# Designing a minibinder against a MarR family regulator

The target is a bacterial transcriptional regulator of the MarR family: MSPSEPKPLPTRHEGPSESPGFLLWRISNSWQREQRAALQPLGLTHTQFVMLAVATWFGAQEPLTQARLSQLTGSDPMTTSQVVRTLLANGLFVREIHPTDTRAKIISVSEAGRDIAQKAIVVVEEVDRRFFAALGEQQSSLVGLFQTLLEKRHHTD

The starting binder is a 64-residue miniprotein: SMSPEEKAKSLSILSKQLARAKKAFAKYLKENEGKDDSKTRAMIKWFQNKIGEIIRRMIEVKNQ

A model of the two together, with the target as the first chain:
């Protein structure tokens, strides 16, 4: 006697390949896997790279608190705290006194952190170039669609 | 020990960082024109130091 047959999933799509949410999940996993592989020889996780890059990008434009770094990266405060602690321990971040509030600390990128970030940006951008190459001229359209989706998420104040 | 390609990419990144820092500093100066309090002076020094750090790094890369 056969075990009970599994029921088909209730869906409005002909299959998973037509679900934008499932496609996004598949694409994100593939992209992150390639980025992690490219960053592994530099000793960086992908999240560590993101924190380094954002701190490098914004760190000379404003004093960056840990809370501000969390906001700019979109990482939650717990993840941000854990990664900041690791980057401080590895000497890639340093703490400085906030220029206008001596009781506050800001995060800046050390010389070693800048060196690693510059190498990391090169490998990350090459992964991006290869990963999105199949889209050809449609890459700018994709960027616009992503920006639209992100803009709707920033209406939370 | 940088390759010519690595040097060019590094200088391009640093040049864009410098432009952004200078733009942020210019905006700060405009928004705080006429102020001479301690917080304004501290921020001006902070911007000057950050811009100086970028310039020094660019010189170091050029010499590699």
């Amino acid at each position: 006697m056969s075990p009970s047959e599994p029921k088909p999933l209730p869906t409005r799509h002909e299959g998973p390949s037509e679900s934008p949410g499932f496609l996004l999940w598949r694409i994100s996993n593939s992209w992150q896997r390639e980025q992690r592989a490219a960053l592994q020889p530099l000793g960086l996780t992908h999240t560590q790279f993101v924190m380094l890059a954002v701190a490098t990008w914004f760190g000379a434009q404003e004093p960056l608190t840990q809370a501000r770094l969390s906001q700019l990266t979109g990482s939650d405060p717990m993840t941000t705290s854990q990664v900041v602690r690791t980057l401080l321990a590895n000497g890639l971040f340093v703490r400085e006194i906030h220029p206008t509030d001596t009781r506050a600390k800001i995060i800046s990128v050390s010389e070693a952190g800048r060196d690693i970030a510059q190498k990391a940006i090169v490998v990350v951008e090459e992964v991006d170039r290869r990963f999105f190459a199949a889209l050809g001229e449609q890459q700018s359209s994709l960027v616009g669609l992503f920006q639209t989706l992100l803009e709707k998420r920033h209406h939370t104040d | 020990s940088m390759s010519p390609e690595e040097k060019a990419k590094s200088l391009s990144i640093l040049s864009k960082q410098l432009a952004r820092a200078k733009k942020a500093f210019a905006k700060y100066l405009k928004e705080n024109e006429g102020k001479d309090d301690s917080k304004t002076r501290a921020m001006i020094k902070w911007f000057q130091n950050k811009i100086g750090e970028i310039i020094r790094r660019m010189i170091e890369v050029k010499n590699q």

Two binder helices meet the site. The first lies against target Trp57, Ala60 and Gln61 and reaches the helix carrying Gln118, Ile121 and Val122. The second covers the target loops around Pro63 and Pro99 and passes charged residues such as Glu96 and Asp115.

Nobody has measured binding here: every structure and outcome is a computed prediction. Each step makes replacements in the best design so far, called the template, and is judged against it.

Step 1. Arg20Lys/Ala42Ser/Phe47Trp changes binder residues that rest on target Trp57 and Gln61 (Arg20), graze Pro99 and Thr100 (Ala42), and lean on Gln61 (Phe47). The trio probably leaves the binder holding the target far less tightly. No reliable complex emerges, so the cause cannot be located.

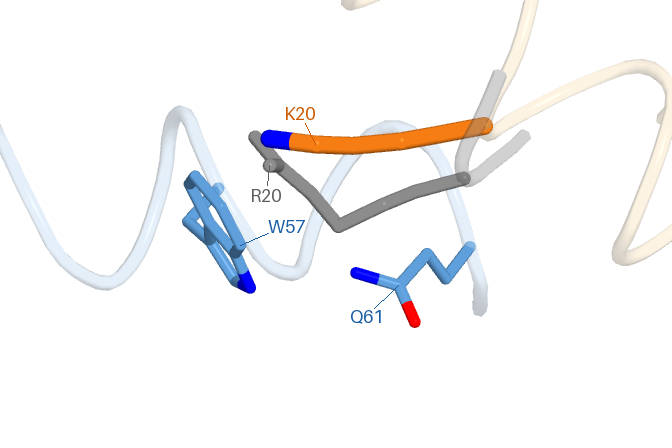
Arg20Lys beside target Trp57 and Gln61, with the old side chain gray, the new one orange and target residues blue. The close-ups each come from a single predicted structure, whose polar contacts are dashed; the text follows the consensus of the predictions, so the two can differ.

Step 2. In Ser10Leu/Ala21Lys/Phe47Glu, the serine hydrogen-bonds to target Gln118, the alanine sits on Ala60 and the phenylalanine on Gln61. Edited this way, the binder is predicted to bind much less strongly. Its placement becomes uncertain; burying charges where nonpolar groups sat may be costly.

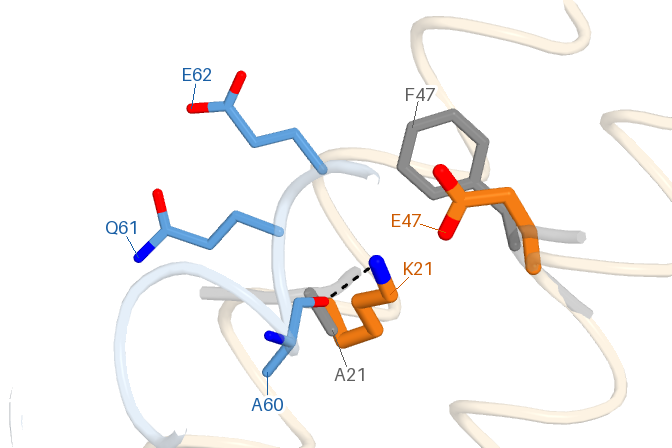
Ala21Lys and Phe47Glu near target Ala60, Gln61 and Glu62.

Step 3. Arg20Phe/Met43Trp/Glu60Gln replaces the arginine on target Trp57 and Gln61, a methionine against Pro63, Pro99 and Thr100, and a glutamate near the like-charged Glu111. All told, the variant is expected to bind far more weakly. It finds no convincing position, perhaps because rigid rings fit poorly where flexible chains lay.

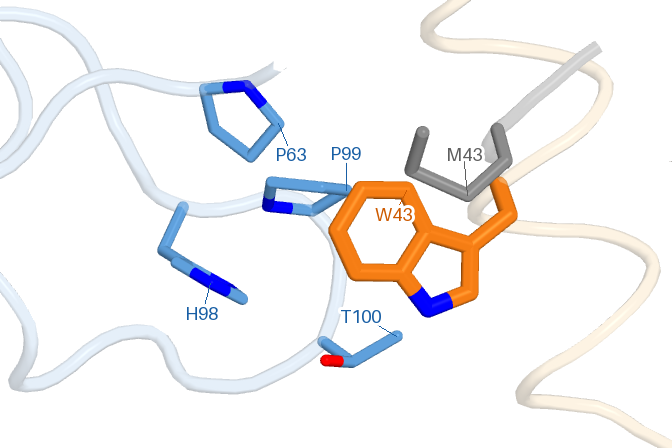
Met43Trp among target Pro63, Pro99 and Thr100.

Step 4. In Ile13Phe/Gln17Asn/Asn49Arg, the isoleucine touches target Ile121, the glutamine skims Thr56 and the asparagine has no lasting partner. The modelled variant associates more readily and becomes the template. Phe13 spans target Thr56, Trp57 and Ile121, Asn17 meets Trp57, and Arg49 forms a salt bridge with Glu96. Binder Lys16 also settles on Trp57. Broader packing and charge pairing may both help, but their shares cannot be separated.

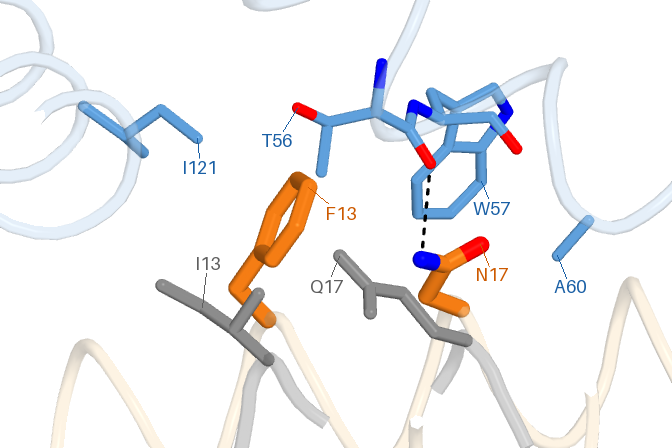
Ile13Phe and Gln17Asn near target Thr56, Trp57 and Ile121.

Step 5. Leu14Arg/Glu53Thr/Arg57Asn replaces a leucine brushing target Gln118, a glutamate paired with Arg114, and an arginine bonded to Asp115 and Gln118. With these included, the binder is predicted to underperform the template. Arg14 pairs with target Glu111 and Asp115 but approaches the positive Arg114, Thr53 loses the salt bridge, and Asn57 hydrogen-bonds to Glu111. Binder Phe13 and Lys16 leave target Trp57, a loss the new bonds may not repay.

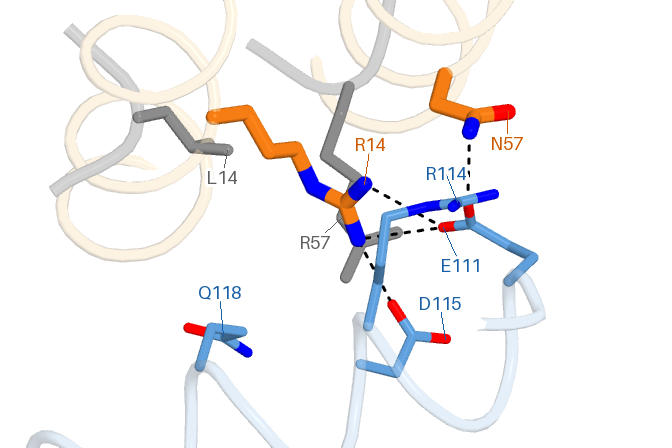
Arg57Asn and Leu14Arg near target Glu111, Arg114, Asp115 and Gln118.

Step 6. Arg57Tyr alone removes the binder's salt bridge to target Asp115 and hydrogen bond to Gln118. It probably leaves the binder gripping more tightly, and is carried into the template. Tyr57 lies against target Arg114, which also gains a hydrogen bond from binder Asn17. An aromatic ring plausibly suits that arginine better than another positive charge does.

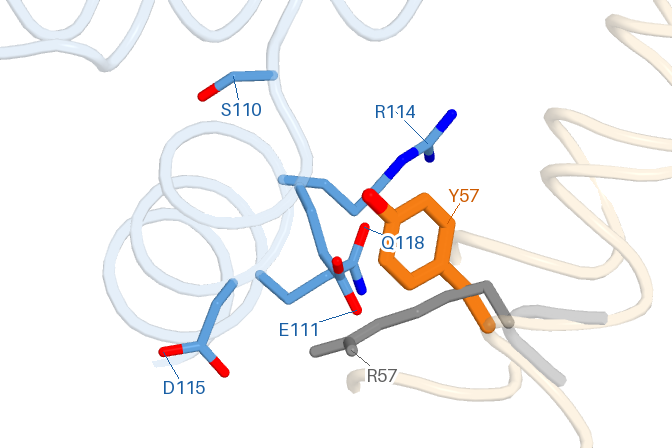
Arg57Tyr near target Arg114, Asp115 and Gln118.

Step 7. In Phe13Arg/Ala21Ser/Tyr57Met, the old residues cover target Thr56, Trp57, Gln118 and Ile121 (Phe13), Ala60 (Ala21) and Arg114 (Tyr57). So edited, the binder is expected to bind much less strongly. Arg13 keeps Ile121 and pairs with target Glu125, Ser21 bonds to the Ala60 backbone, and Met57 stays on Arg114. Binder Phe13's wider coverage is gone and Lys16 leaves target Trp57, which may outweigh the polar gains.

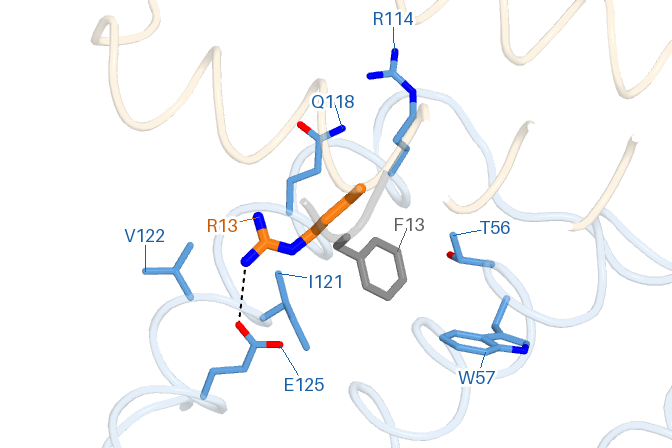
Phe13Arg near target Trp57, Ile121 and Glu125.

Step 8. Lys9Phe/Arg20Glu/Trp46Gln replaces a lysine touching target Val122 and Glu126, the arginine on Trp57 and Gln61, and a tryptophan spread over Gly59 through Pro63 and Pro99. Altogether, predicted binding is far weaker. No dependable complex forms; losing the tryptophan's broad surface is one candidate cause.

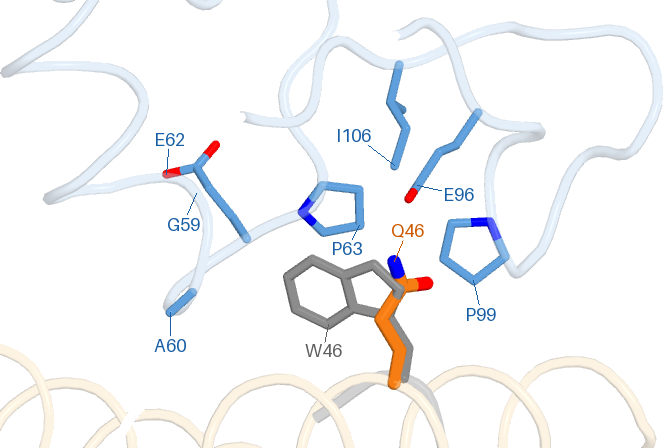
Trp46Gln, overlaid on the template's pose, near target Ala60, Pro63 and Pro99.

Step 9. Trp46Gln by itself changes only the ring lying between target Ala60, Pro63 and Pro99. The computed variant associates much less readily than the template. Again its position is unresolved, so this replacement could suffice to explain step 8. Glutamine presumably cannot cover proline rings and backbone as a flat indole does.

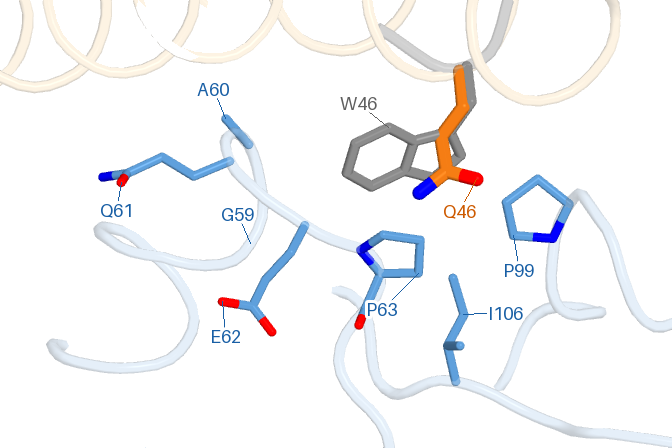
Trp46Gln, overlaid on the template's pose, beside target Gly59 through Pro63 and Pro99.

Step 10. Phe13Tyr/Asn17Ala/Lys50Phe alters the ring between target Trp57 and Ile121, an asparagine bonded to Arg114 and the Trp57 backbone, and a lysine that touches Ala60 and bonds to Ser108. With all three, the binder is expected to fall far behind the template. No trustworthy arrangement appears. Lost hydrogen bonding could matter, as could the added hydroxyl.

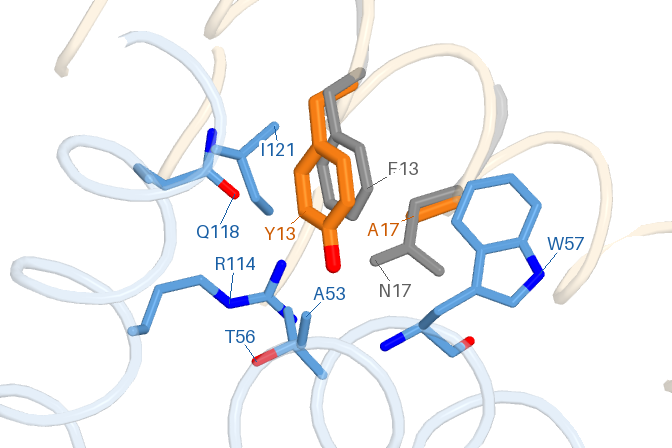
Phe13Tyr and Asn17Ala, overlaid on the template's pose, near target Trp57, Arg114 and Ile121.

Step 11. In Glu6Ile/Lys39Thr/Lys50Gln, the old residues meet target Val122, Thr100, and Ala60 and Ser108, respectively. The set probably loosens binding. The packing persists, but Gln50 lacks the Ser108 bond, while binder Asn17 trades its bonds to target Trp57 and Arg114 for the Thr56 backbone. These polar changes may account for the decline.

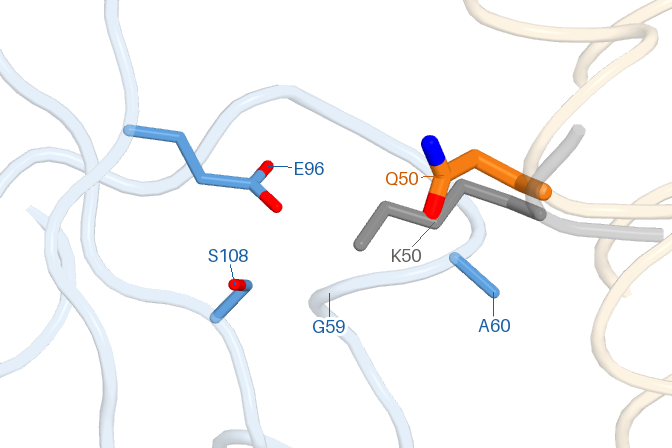
Lys50Gln near target Ala60, Glu96 and Ser108.

Step 12. Lys50Glu reverses the binder charge beside target Ala60 and Ser108. With this single replacement, the binder is predicted to bind far less strongly. The model cannot place it with confidence. Repulsion from target Glu96, which paired with Lys50 in the starting design, is a likely contributor.

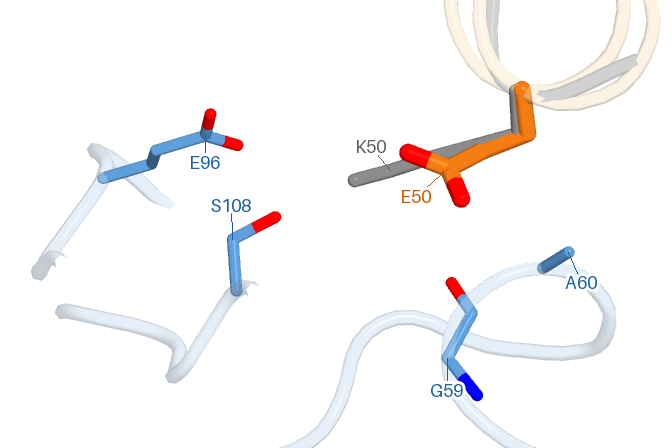
Lys50Glu, overlaid on the template's pose, near target Ala60, Glu96 and Ser108.

Step 13. Leu14Met/Ala42Glu/Arg49Ile replaces a leucine now on target Arg114 and Gln118, an alanine grazing Pro99, and the arginine paired with Glu96. Overall, the variant is expected to bind more weakly. Met14 keeps only Gln118, Glu42 remains marginal, Ile49 has no stable partner, and binder Asn17 shifts as in step 11. The missing salt bridge is a plausible, unisolated cause.

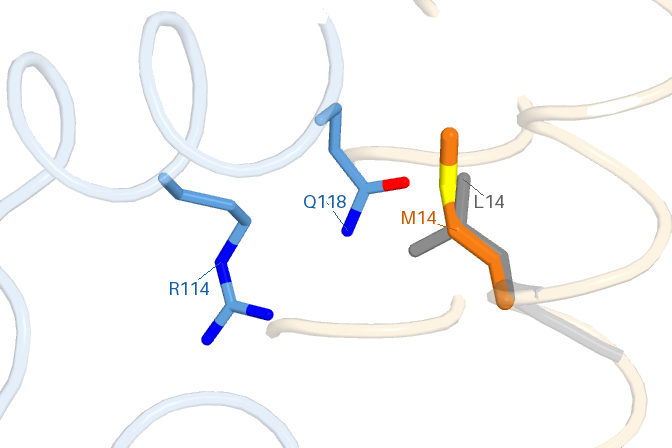
Leu14Met beside target Arg114 and Gln118.

Step 14. In Lys9Glu/Arg20Lys/Ala21Gly, the lysine meets target Val122 and Glu126, the arginine Trp57 and Gln61, and the alanine Ala60. The modelled variant associates about as readily as the template, which stays. Glu9 keeps Val122 without the salt bridge, Lys20 keeps both partners, and Gly21 makes only faint contact. That bridge seems dispensable, and Arg20Lys, also present in step 1, is tolerated here.

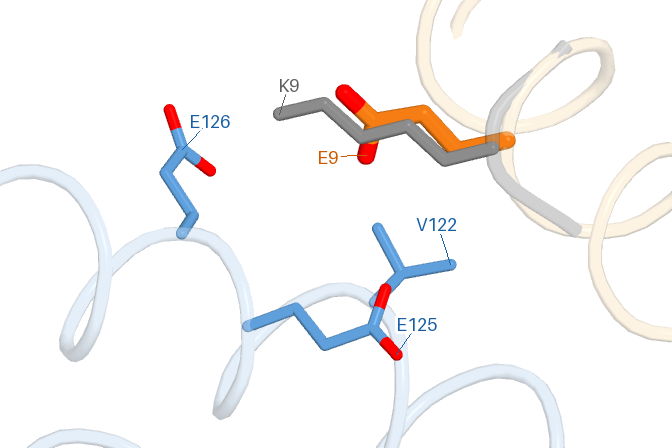
Lys9Glu near target Val122, Glu125 and Glu126.

Step 15. Ser10Thr adds a methyl group to a binder residue hydrogen-bonded to target Gln118. With it, the binder is predicted to track the template closely, and the serine stays. Thr10 packs against Gln118 instead, and binder Asn17 loses its bond to target Arg114, suggesting that none of these bonds is essential.

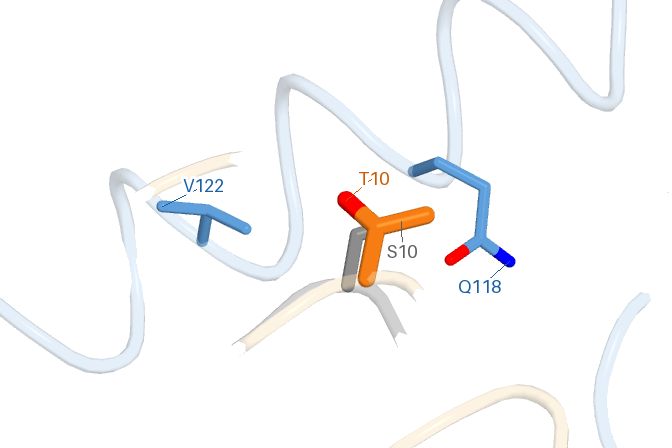
Ser10Thr near target Gln118 and Val122.

Step 16. Phe13Lys replaces only the ring spanning target Thr56, Trp57, Gln118 and Ile121. It probably leaves the binder holding on less tightly. Like arginine in step 7, lysine keeps Ile121 and pairs with target Glu125, while binder Lys16 and Asn17 come off Trp57. The salt bridge apparently cannot replace the ring's packing.

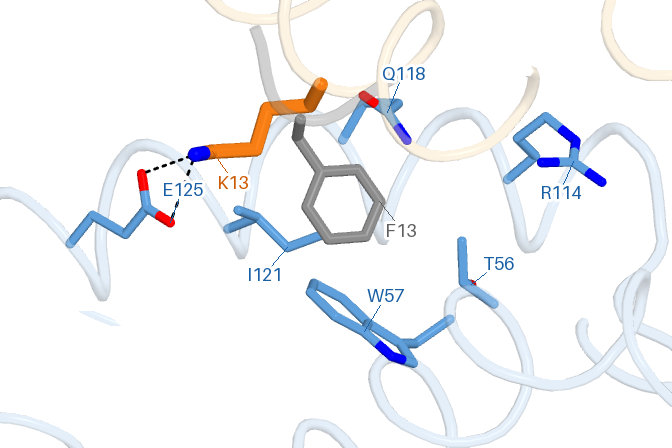
Phe13Lys near target Trp57, Ile121 and Glu125.

Step 17. Lys16His/Ala42Leu/Lys50Arg changes residues on target Trp57, at the edge of Pro99, and against Ala60 and Ser108, respectively. Thus edited, the binder is expected to bind much less strongly. His16 and binder Asn17 lose Trp57, Leu42 stays peripheral, and Arg50 bonds to the target Gly59 backbone instead of Ser108. Uncovering Trp57 may matter, and position 50 may need lysine's shape as well as its charge.

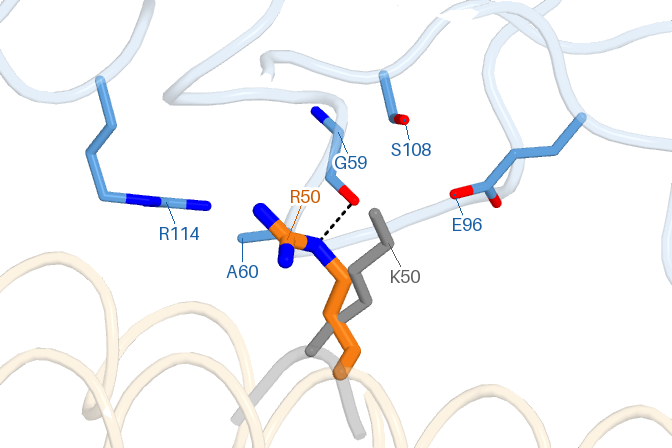
Lys50Arg near target Gly59, Ala60 and Ser108.

Step 18. Glu6Gln neutralizes a binder residue resting on target Val122. All told, predicted binding is hardly different, and the template stays. Gln6 keeps the contact, which probably depends little on charge.

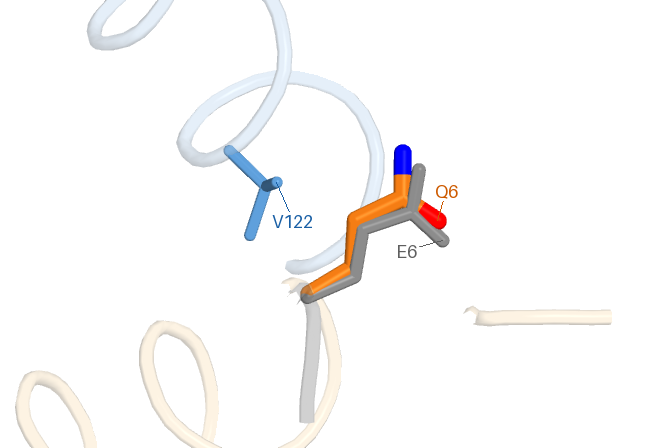
Glu6Gln beside target Val122.

The best design is the template from step 6, Ile13Phe/Gln17Asn/Asn49Arg/Arg57Tyr, predicted to bind far better than the start, with a confidently modelled interface: SMSPEEKAKSLSFLSKNLARAKKAFAKYLKENEGKDDSKTRAMIKWFQRKIGEIIRYMIEVKNQ

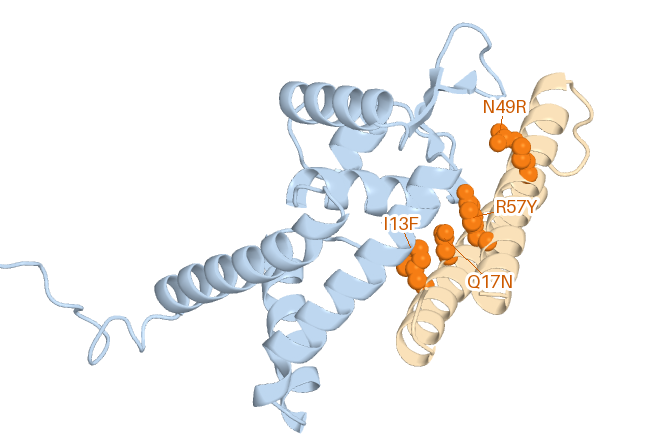
The final complex, with the target pale blue, the binder pale orange and side chains that differ from the start as orange spheres.

For this target, the predictions favor aromatic rings at three binder positions: Trp46 against target Ala60, Pro63 and Pro99, Phe13 between Trp57 and Ile121, and Tyr57 on Arg114. They also favor binder Lys50 near target Ser108 and Glu96. Evidence for binder Arg49 pairing with Glu96, and for Lys16 and Asn17 on Trp57, comes only from combined replacements. Binder positions 6, 9 and 10 accept some variation, as does position 20 with lysine. The predictions argue against shrinking Trp46 to a polar residue, placing a negative charge at position 50, or trading Phe13's packing for a salt bridge.